The target is 6-carboxytetrahydropterin synthase.

Target sequence: MEIHINGGANNIRFSAAHFIPNIEKCSRLHGHDYSVDLTLNGEMVEGVLIDYGIIKKEIRDIIDPIDHKVIVPARDRYSVHKVENGVCTVNFRQKEYQFPERDVFFLDSDMSSSENLSQYFFTMLSERIRKHRNIKFLTVVVYEGPGQGAKSEGGIDQ

Starting minibinder sequence: SEVGRVEAALRAFKGSKALQRMLKRRKRDLKSGKLQEYIAREFLKQVIKAGLANNPAAEPLLQ

The predicted pose of the binder on its target:
Amino acid sequence: MEIHINGGANNIRFSAAHFIPNIEKCSRLHGHDYSVDLTLNGEMVEGVLIDYGIIKKEIRDIIDPIDHKVIVPARDRYSVHKVENGVCTVNFRQKEYQFPERDVFFLDSDMSSSENLSQYFFTMLSERIRKHRNIKFLTVVVYEGPGQGAKSEGGIDQ
Amino acid sequence: SEVGRVEAALRAFKGSKALQRMLKRRKRDLKSGKLQEYIAREFLKQVIKAGLANNPAAEPLLQ
């Protein structure tokens, strides 16, 4: 059995800014209205795969800390950052950004691309729902706008 | 210290291969100086929140 949740239609969305150090134009600070689509595969229990309200709450709890933030990669592979006196300073390619620390979300990744966001969401959501042993496979798609998105999918480790 | 908190999370979430991989990677980054403790603290909050779904007794790790 499979269920699908359209993120755009179900308010599974967030607004964030980011930069991609290795790409010429995308290395400039810019933002997207993201949406997150979910597909779950498994076996029904008493005629239901899972309560939609449960899944919506779990994914919203993952994305809410990112909403209205600047996404900064937590690892210093392609950019270097530090926090001092309430300010996050980011350096790469002979440029420097400074943000209030409260305006930054540190993504557990080397990059802030939609590919990395989809992997982060897959990992975090899989952990949150793995107690639902009838759910066997999860697909996460992160859209940066209509028609382009990155997918992460796999079996749920139970 | 944040290394100590990561080690506590590793013990609390032994049943999660995904959280084990994430936490071990961050422990290495903290020890090598590639990750600041403040940033590790924020990352750890998100990991613990996810892990609470399967071990609610770990809530004190959020402080």
């Amino acid at each position: 059995m499979e269920i699908h949740i359209n993120g755009g239609a179900n308010n599974i969305r967030f607004s964030a800014a980011h930069f991609i150090p290795n790409i010429e134009k995308c290395s400039r600070l810019h933002g997207h209205d993201y949406s997150v689509d979910l597909t779950l595969n498994g076996e029904m229990v008493e005629g239901v795969l899972i309560d939609y309200g449960i899944i919506k709450k779990e994914i919203r709890d993952i994305i809410d800390p990112i909403d209205h933030k600047v996404i900064v990669p937590a690892r210093d592979r392609y950019s270097v950052h530090k926090v001092e006196n309430g300010v996050c300073t980011v350096n790469f390619r002979q440029k420097e950004y400074q943000f209030p620390e409260r305006d930054v979300f540190f993504l557990d990744s080397d990059m802030s691309s939609s590919e990395n966001l989809s992997q982060y969401f897959f990992t975090m959501l899989s952990e949150r729902i793995r107690k639902h042993r009838n759910i066997k496979f999860l697909t996460v798609v992160v859209y940066e706008g209509p028609g382009q998105g990155a997918k992460s999918e796999g079996g749920i480790d139970q | 210290s944040e290394v100590g908190r990561v080690e506590a999370a590793l013990r609390a979430f032994k049943g999660s291969k995904a959280l084990q991989r994430m936490l071990k990677r961050r422990k290495r980054d903290l020890k090598s100086g590639k990750l600041q403790e403040y940033i590790a603290r924020e990352f750890l909050k998100q990991v613990i929140k996810a892990g609470l779904a399967n071990n609610p007794a770990a809530e004190p790790l959020l402080q």

All structures and outcomes described here are computed predictions, and none has been measured in an experiment.

The first candidate changes the binder's glycine 15 to aspartate, at a loop position that only grazes the target's Arg130. It ranks far worse, and the starting design remains the baseline. Asp15 does form a salt bridge with Arg130, and binder Asp29 gains one with target Arg75, so the contacts do not explain the loss. The loop may need a backbone shape that glycine adopts more easily.

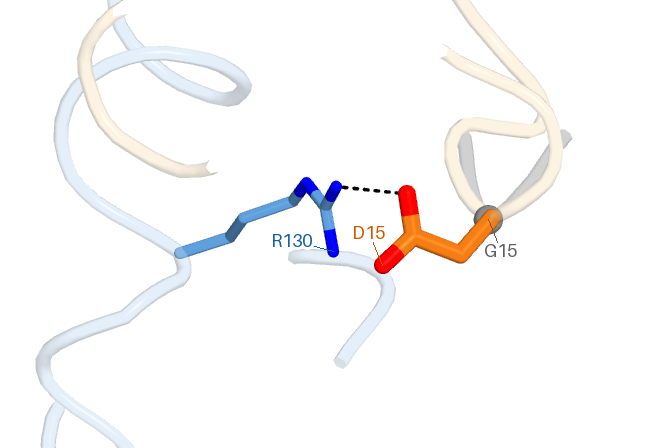
Glycine 15 to aspartate beside target Arg130, with the old residue in gray, the new one in orange and the target in blue. Each close-up shows one of several predicted models, with close polar atoms joined by dashes; the discussion ignores those that don't recur across predictions.

In helix 3, the mutation isoleucine 39 to threonine alters a side chain resting against target Ala74, His81 and Phe106. The modelled interaction gets stronger, and Thr39 enters the baseline. Threonine keeps those neighbors and adds a hydrogen bond to His81, against which binder Gln36 now also settles. A branched side chain with a hydroxyl plausibly suits this partly polar patch.

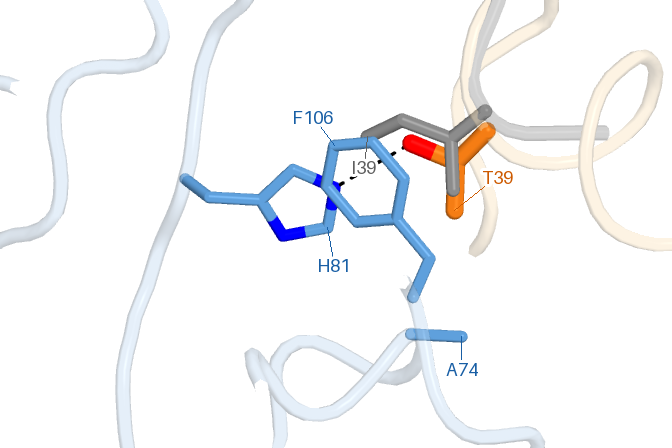
Isoleucine 39 to threonine among target Ala74, His81 and Phe106.

Glycine 15 to aspartate is tried on this new baseline, where the glycine backbone hydrogen-bonds to target Arg130. The predicted effect is strongly negative, and glycine stays. The variant cannot be placed reliably on the target, so a disturbed loop is only a possible cause.

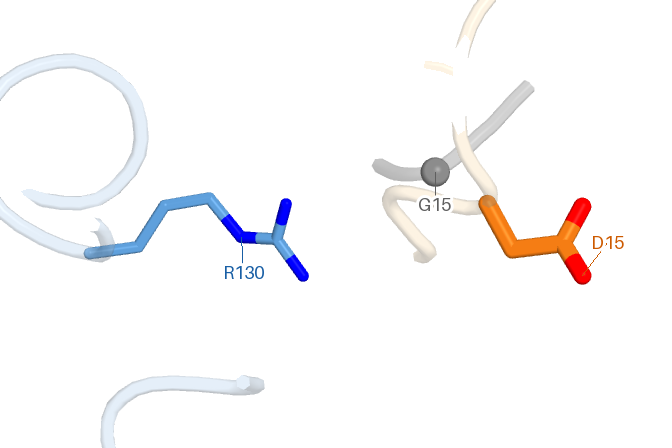
Glycine 15 to aspartate, shown with target Arg130.

The next candidate combines serine 16 to aspartate, lysine 34 to arginine and tyrosine 38 to phenylalanine. In the binder's loops, Ser16 hydrogen-bonds to target Glu127 and Lys34 brushes Arg75 and Asp76. Tyr38, in helix 3, lies against target Val83, Glu101 and Phe106 and hydrogen-bonds to Glu101. The calculation heavily disfavors the set, which is dropped. No dependable arrangement emerges. Aspartate could repel Glu127, and phenylalanine lacks the bonding hydroxyl, but the effects cannot be separated.

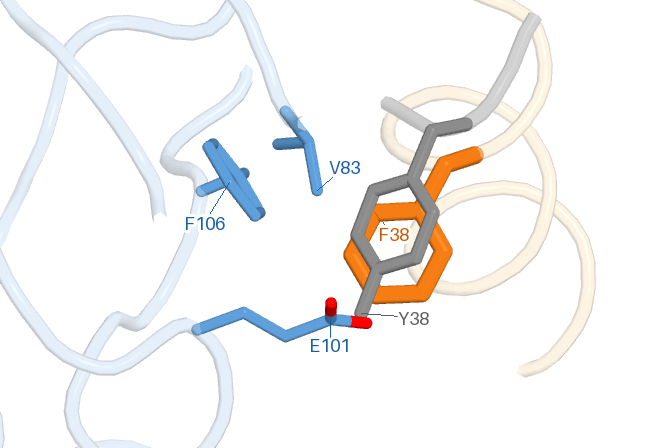
Tyrosine 38 to phenylalanine near target Val83, Glu101 and Phe106.

Within helix 3, tyrosine 38 to arginine comes with alanine 50 to tyrosine and asparagine 54 to glutamate. Tyr38 covers the patch just described, Ala50 touches target Glu127, and Asn54 hydrogen-bonds to that glutamate's side chain and backbone while leaning on target Arg130. This candidate is predicted to bind far more weakly, and the baseline stands. Its contacts are uncertain, though an acid beside Glu127, added bulk and the loss of aromatic packing could each contribute.

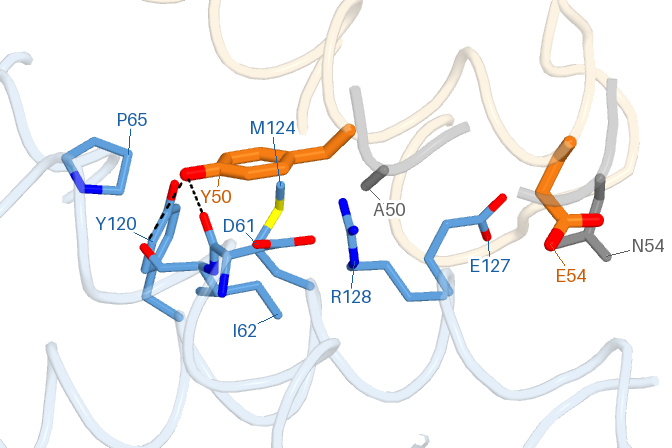
Alanine 50 to tyrosine and asparagine 54 to glutamate, with target residues including Met124, Glu127 and Arg128.

Another candidate carries glutamate 2 to methionine, alanine 18 to isoleucine and glutamine 36 to proline. Glu2 in helix 1 has no lasting target contact, Ala18 in helix 2 just reaches target Thr123, and the loop residue Gln36 touches target His81 and hydrogen-bonds to its backbone. The combination ranks better and becomes the baseline. Met2 still has no steady partner, Pro36 stays against His81 without the hydrogen bond, and Ile18 spreads over target Ser126, Glu127 and Asp157. Binder Arg21 gains a salt bridge to Asp157, and binder Gln46 gains hydrogen bonds to target Tyr120 and the Phe106 backbone, although Tyr38 loses its bond to target Glu101. Fuller packing at position 18 is a plausible explanation, but no mutation is tested alone.

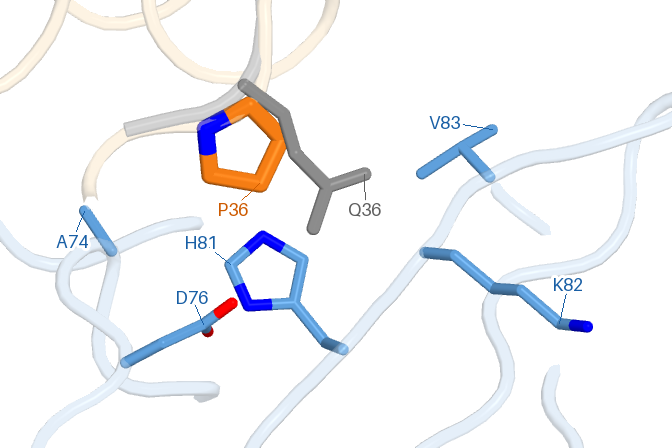
Glutamine 36 to proline, with target Ala74, Asp76, His81, Lys82 and Val83.

With those changes in place, glycine 15 to aspartate again replaces the residue whose backbone bonds to target Arg130. The modelled interaction gets much weaker, and the mutation is discarded. No trustworthy binding geometry results. The same penalty in three backgrounds suggests that the loop needs glycine's flexibility, or tolerates an acid poorly near target Glu127.

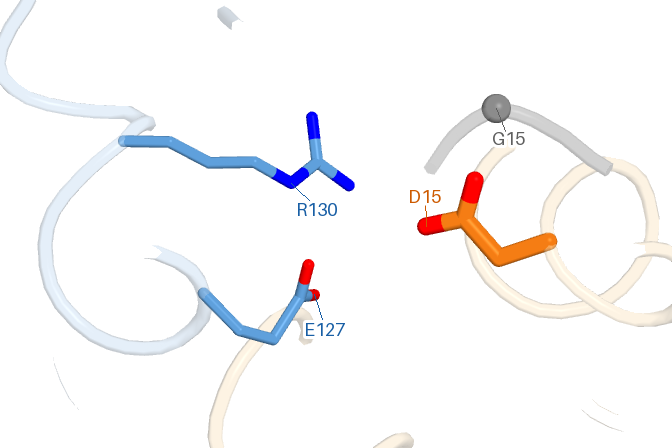
Glycine 15 to aspartate laid onto the earlier design's pose, with target Glu127 and Arg130.

Threonine 39 to aspartate puts a charge where the binder meets target Ala74, His81 and Phe106 and hydrogen-bonds to the histidine. The candidate ranks far worse, so Thr39 is retained. Asp39 holds only the Phe106 contact, and the bridge from binder Arg21 to target Asp157 disappears. Stripping water from a carboxylate is probably too costly on this partly nonpolar surface.

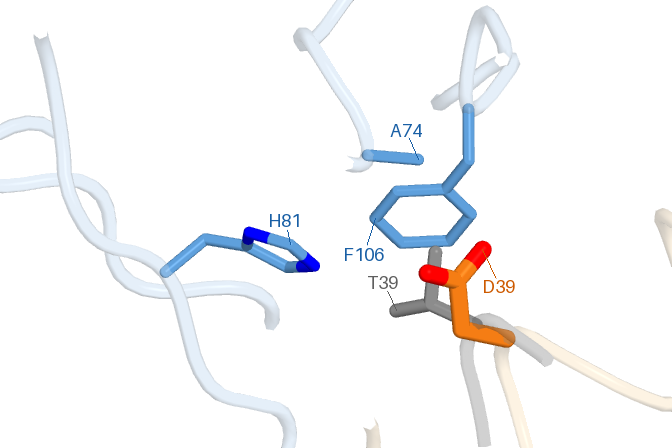
Threonine 39 to aspartate, with target Ala74, His81 and Phe106.

At the same site, threonine 39 to isoleucine restores the starting residue in place of the hydrogen-bond partner of target His81. The predicted effect is neutral, and the baseline keeps threonine. Isoleucine contacts the same target residues without that bond, while binder Tyr38 now hydrogen-bonds to His81, perhaps compensating. Threonine's earlier advantage thus seems to depend on its surroundings.

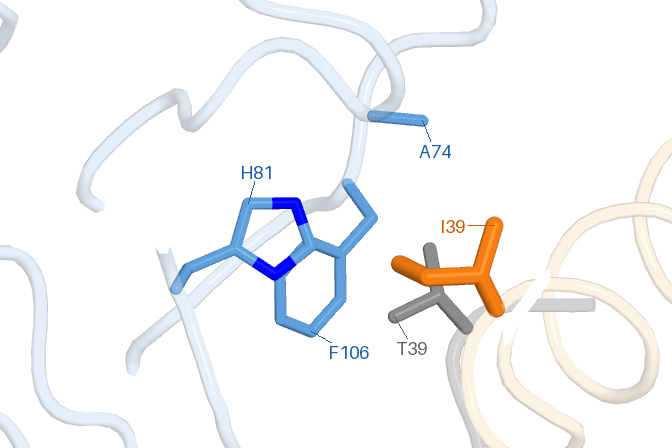
Threonine 39 to isoleucine against target Ala74, His81 and Phe106.

Arginine 26 to glutamine in helix 2 is next joined by phenylalanine 43 to tyrosine and alanine 50 to leucine in helix 3. Arg26 forms a salt bridge with target Asp108 but lies against the like-charged Arg75. Phe43 touches Asp108, and Ala50 skims target Met124, Glu127 and Arg128. The candidate is predicted to bind more weakly and is set aside. Gln26 scarcely reaches Arg75, Tyr43 hydrogen-bonds to Asp108, and Leu50 makes fuller contact with alanine's neighbors. Binder Ala53, however, loses its hold on target Arg128 and Lys131, so local gains may come at the price of a shifted helix.

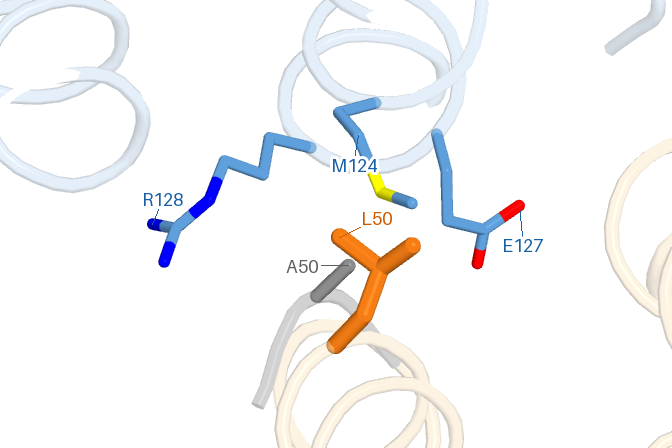
Alanine 50 to leucine beside target Met124, Glu127 and Arg128.

Arginine 26 to tyrosine, made alone, replaces the positive side chain lying by target Arg75 and Asp108. The calculation favors it, and Tyr26 joins the baseline. The tyrosine rests on Asp108 and hydrogen-bonds to it, while binder Tyr38 regains its bond to target Glu101 and Phe43 reaches target Ala74. A neutral ring probably helps by engaging Asp108 without repelling Arg75, although binder Arg25 now sits near that arginine.

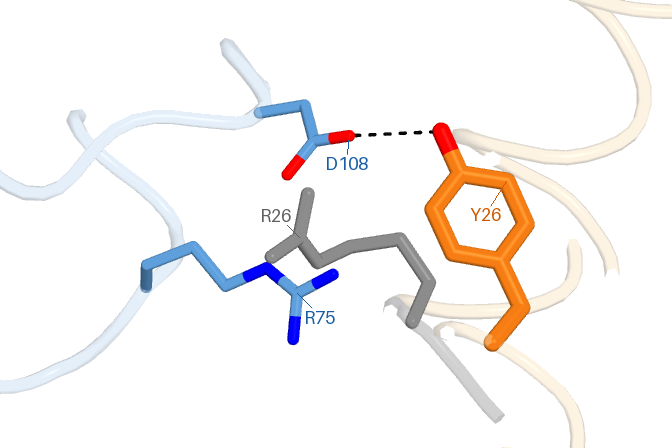
Arginine 26 to tyrosine, with target Arg75 and Asp108.

Serine 16 to asparagine enlarges the loop residue that hydrogen-bonds to target Glu127. The predicted effect is negative, and serine stays. Asn16 preserves the bond, but binder Gly15 loses its link to target Arg130, and Ile18 lifts away from target Ser126 and Glu127. The larger side chain appears to displace its neighbors.

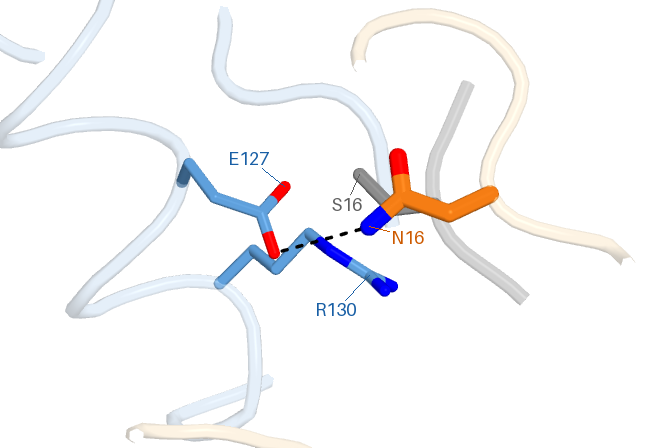
Serine 16 to asparagine near target Glu127 and Arg130.

In helix 3, valine 47 to phenylalanine changes a residue in only glancing contact with target Met124. This candidate ranks far worse and is not kept. The ring does press against Met124, but binder Tyr26 loses its grip on target Asp108, and Phe43 leaves target Arg75. There is probably too little room for the ring without rearranging the interface.

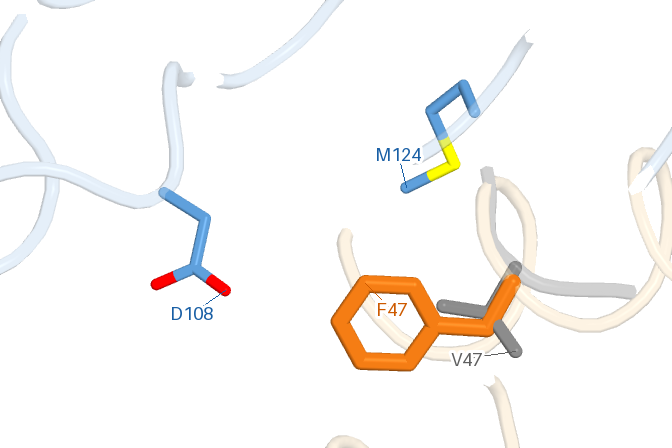
Valine 47 to phenylalanine, with target Asp108 and Met124.

Methionine 22 to isoleucine concerns a helix 2 residue that lightly touches target Asp108, Thr123 and Met124. The modelled interaction is essentially unchanged, and Met22 remains. Ile22 makes similarly faint contact with Thr123 and Met124, suggesting that either hydrophobic side chain serves.

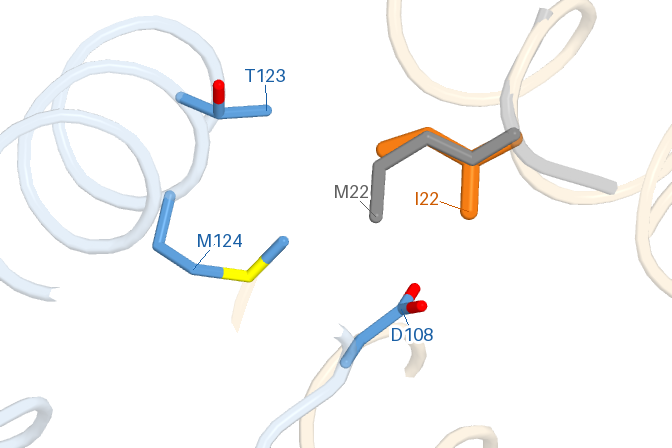
Methionine 22 to isoleucine near target Asp108, Thr123 and Met124.

Leucine 35 to phenylalanine alters a loop residue at the fringe of target Arg75. Predicted binding is much weaker, so the baseline keeps leucine. Phe35 lies against target Ala74 and Arg75, but the binder's Ile18, Phe43 and Gln46 lose contact with target Asp157, Arg75 and Phe105, respectively. As at position 47, a bulkier group seems to gain its contacts at the expense of others.

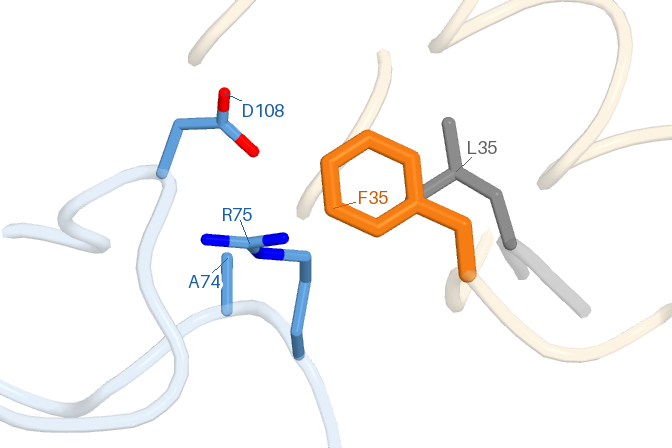
Leucine 35 to phenylalanine, with target Ala74, Arg75 and Asp108.

A further candidate brings together tyrosine 38 to leucine, phenylalanine 43 to arginine and valine 47 to tyrosine, all in helix 3. Tyr38 contacts target Val83, Glu101 and Phe106; Phe43 spans target Ala74, Arg75, Phe106, Leu107 and Asp108; and Val47 grazes target Met124. The set is strongly disfavored by the calculation and is dropped. Leu38 touches only Glu101. Arg43 forms a salt bridge with Asp108 and Tyr47 hydrogen-bonds to it, while binder Tyr26 loses that partner. Trading broad aromatic packing for competition over one carboxylate is a likely cause, though no single mutation can be blamed.

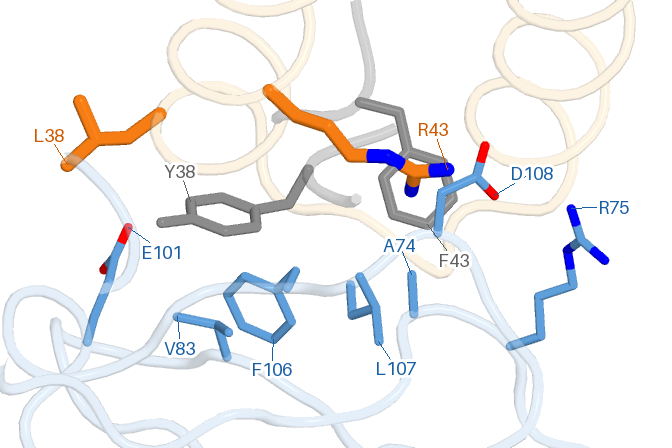
Phenylalanine 43 to arginine and tyrosine 38 to leucine, with target Ala74, Arg75, Val83, Glu101, Phe106, Leu107 and Asp108.

Arginine 25 to lysine changes a helix 2 residue that pairs with target Asp108 while lying close to target Arg75. The candidate ranks about the same, and Arg25 is retained. Lys25 stays near the like charge and lacks the salt bridge, which suggests that this bridge contributes little.

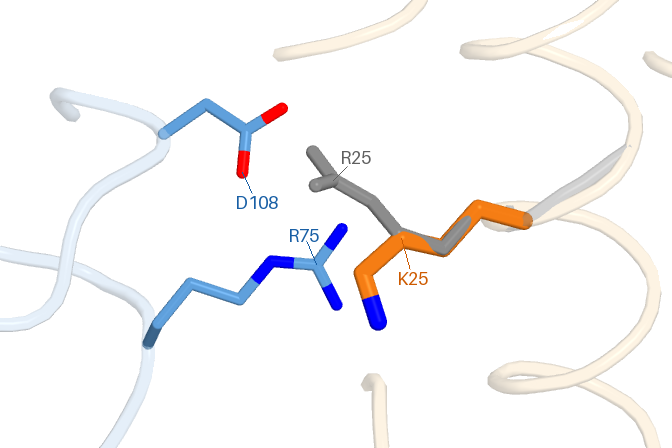
Arginine 25 to lysine beside target Arg75 and Asp108.

The best design overall carries glutamate 2 to methionine, alanine 18 to isoleucine, arginine 26 to tyrosine, glutamine 36 to proline and isoleucine 39 to threonine. It ranks far better than the start, and its interface is predicted with confidence.

Final sequence: SMVGRVEAALRAFKGSKILQRMLKRYKRDLKSGKLPEYTAREFLKQVIKAGLANNPAAEPLLQ

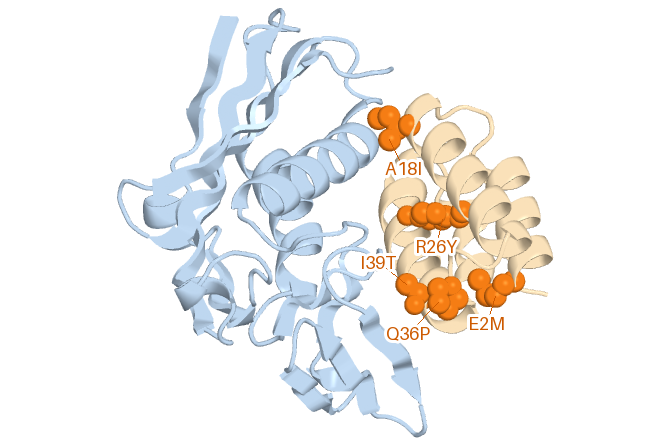
The final complex, with the target in pale blue, the binder in pale orange and side chains that differ from the start as orange spheres.

Against this target, the predictions favor a binder that covers the surface around target Phe106 with aromatic rings at positions 38 and 43, supported by hydrogen bonds from binder Gln46. Position 39 suits an uncharged, branched residue, either threonine or isoleucine. Where target Arg75 and Asp108 present opposite charges side by side, tyrosine at position 26 is preferred to arginine. Around target Glu127 and Arg130, the favored binder keeps Gly15, a small hydrogen-bonding Ser16, hydrophobic Ile18 and Leu19, and the amide of Asn54, with Arg21 reaching target Asp157. The roles of positions 18, 38, 43 and 54 rest on contacts and combined mutations, and those of 19, 21 and 46 on contacts alone.

Binder positions 22 and 25 tolerate the conservative changes tried. The predictions disfavor aspartate at 15 or 39, asparagine at 16, and phenylalanine at 35 or 47. A new salt bridge or a larger contact at one position is no assurance of tighter predicted binding, especially when established contacts are lost elsewhere.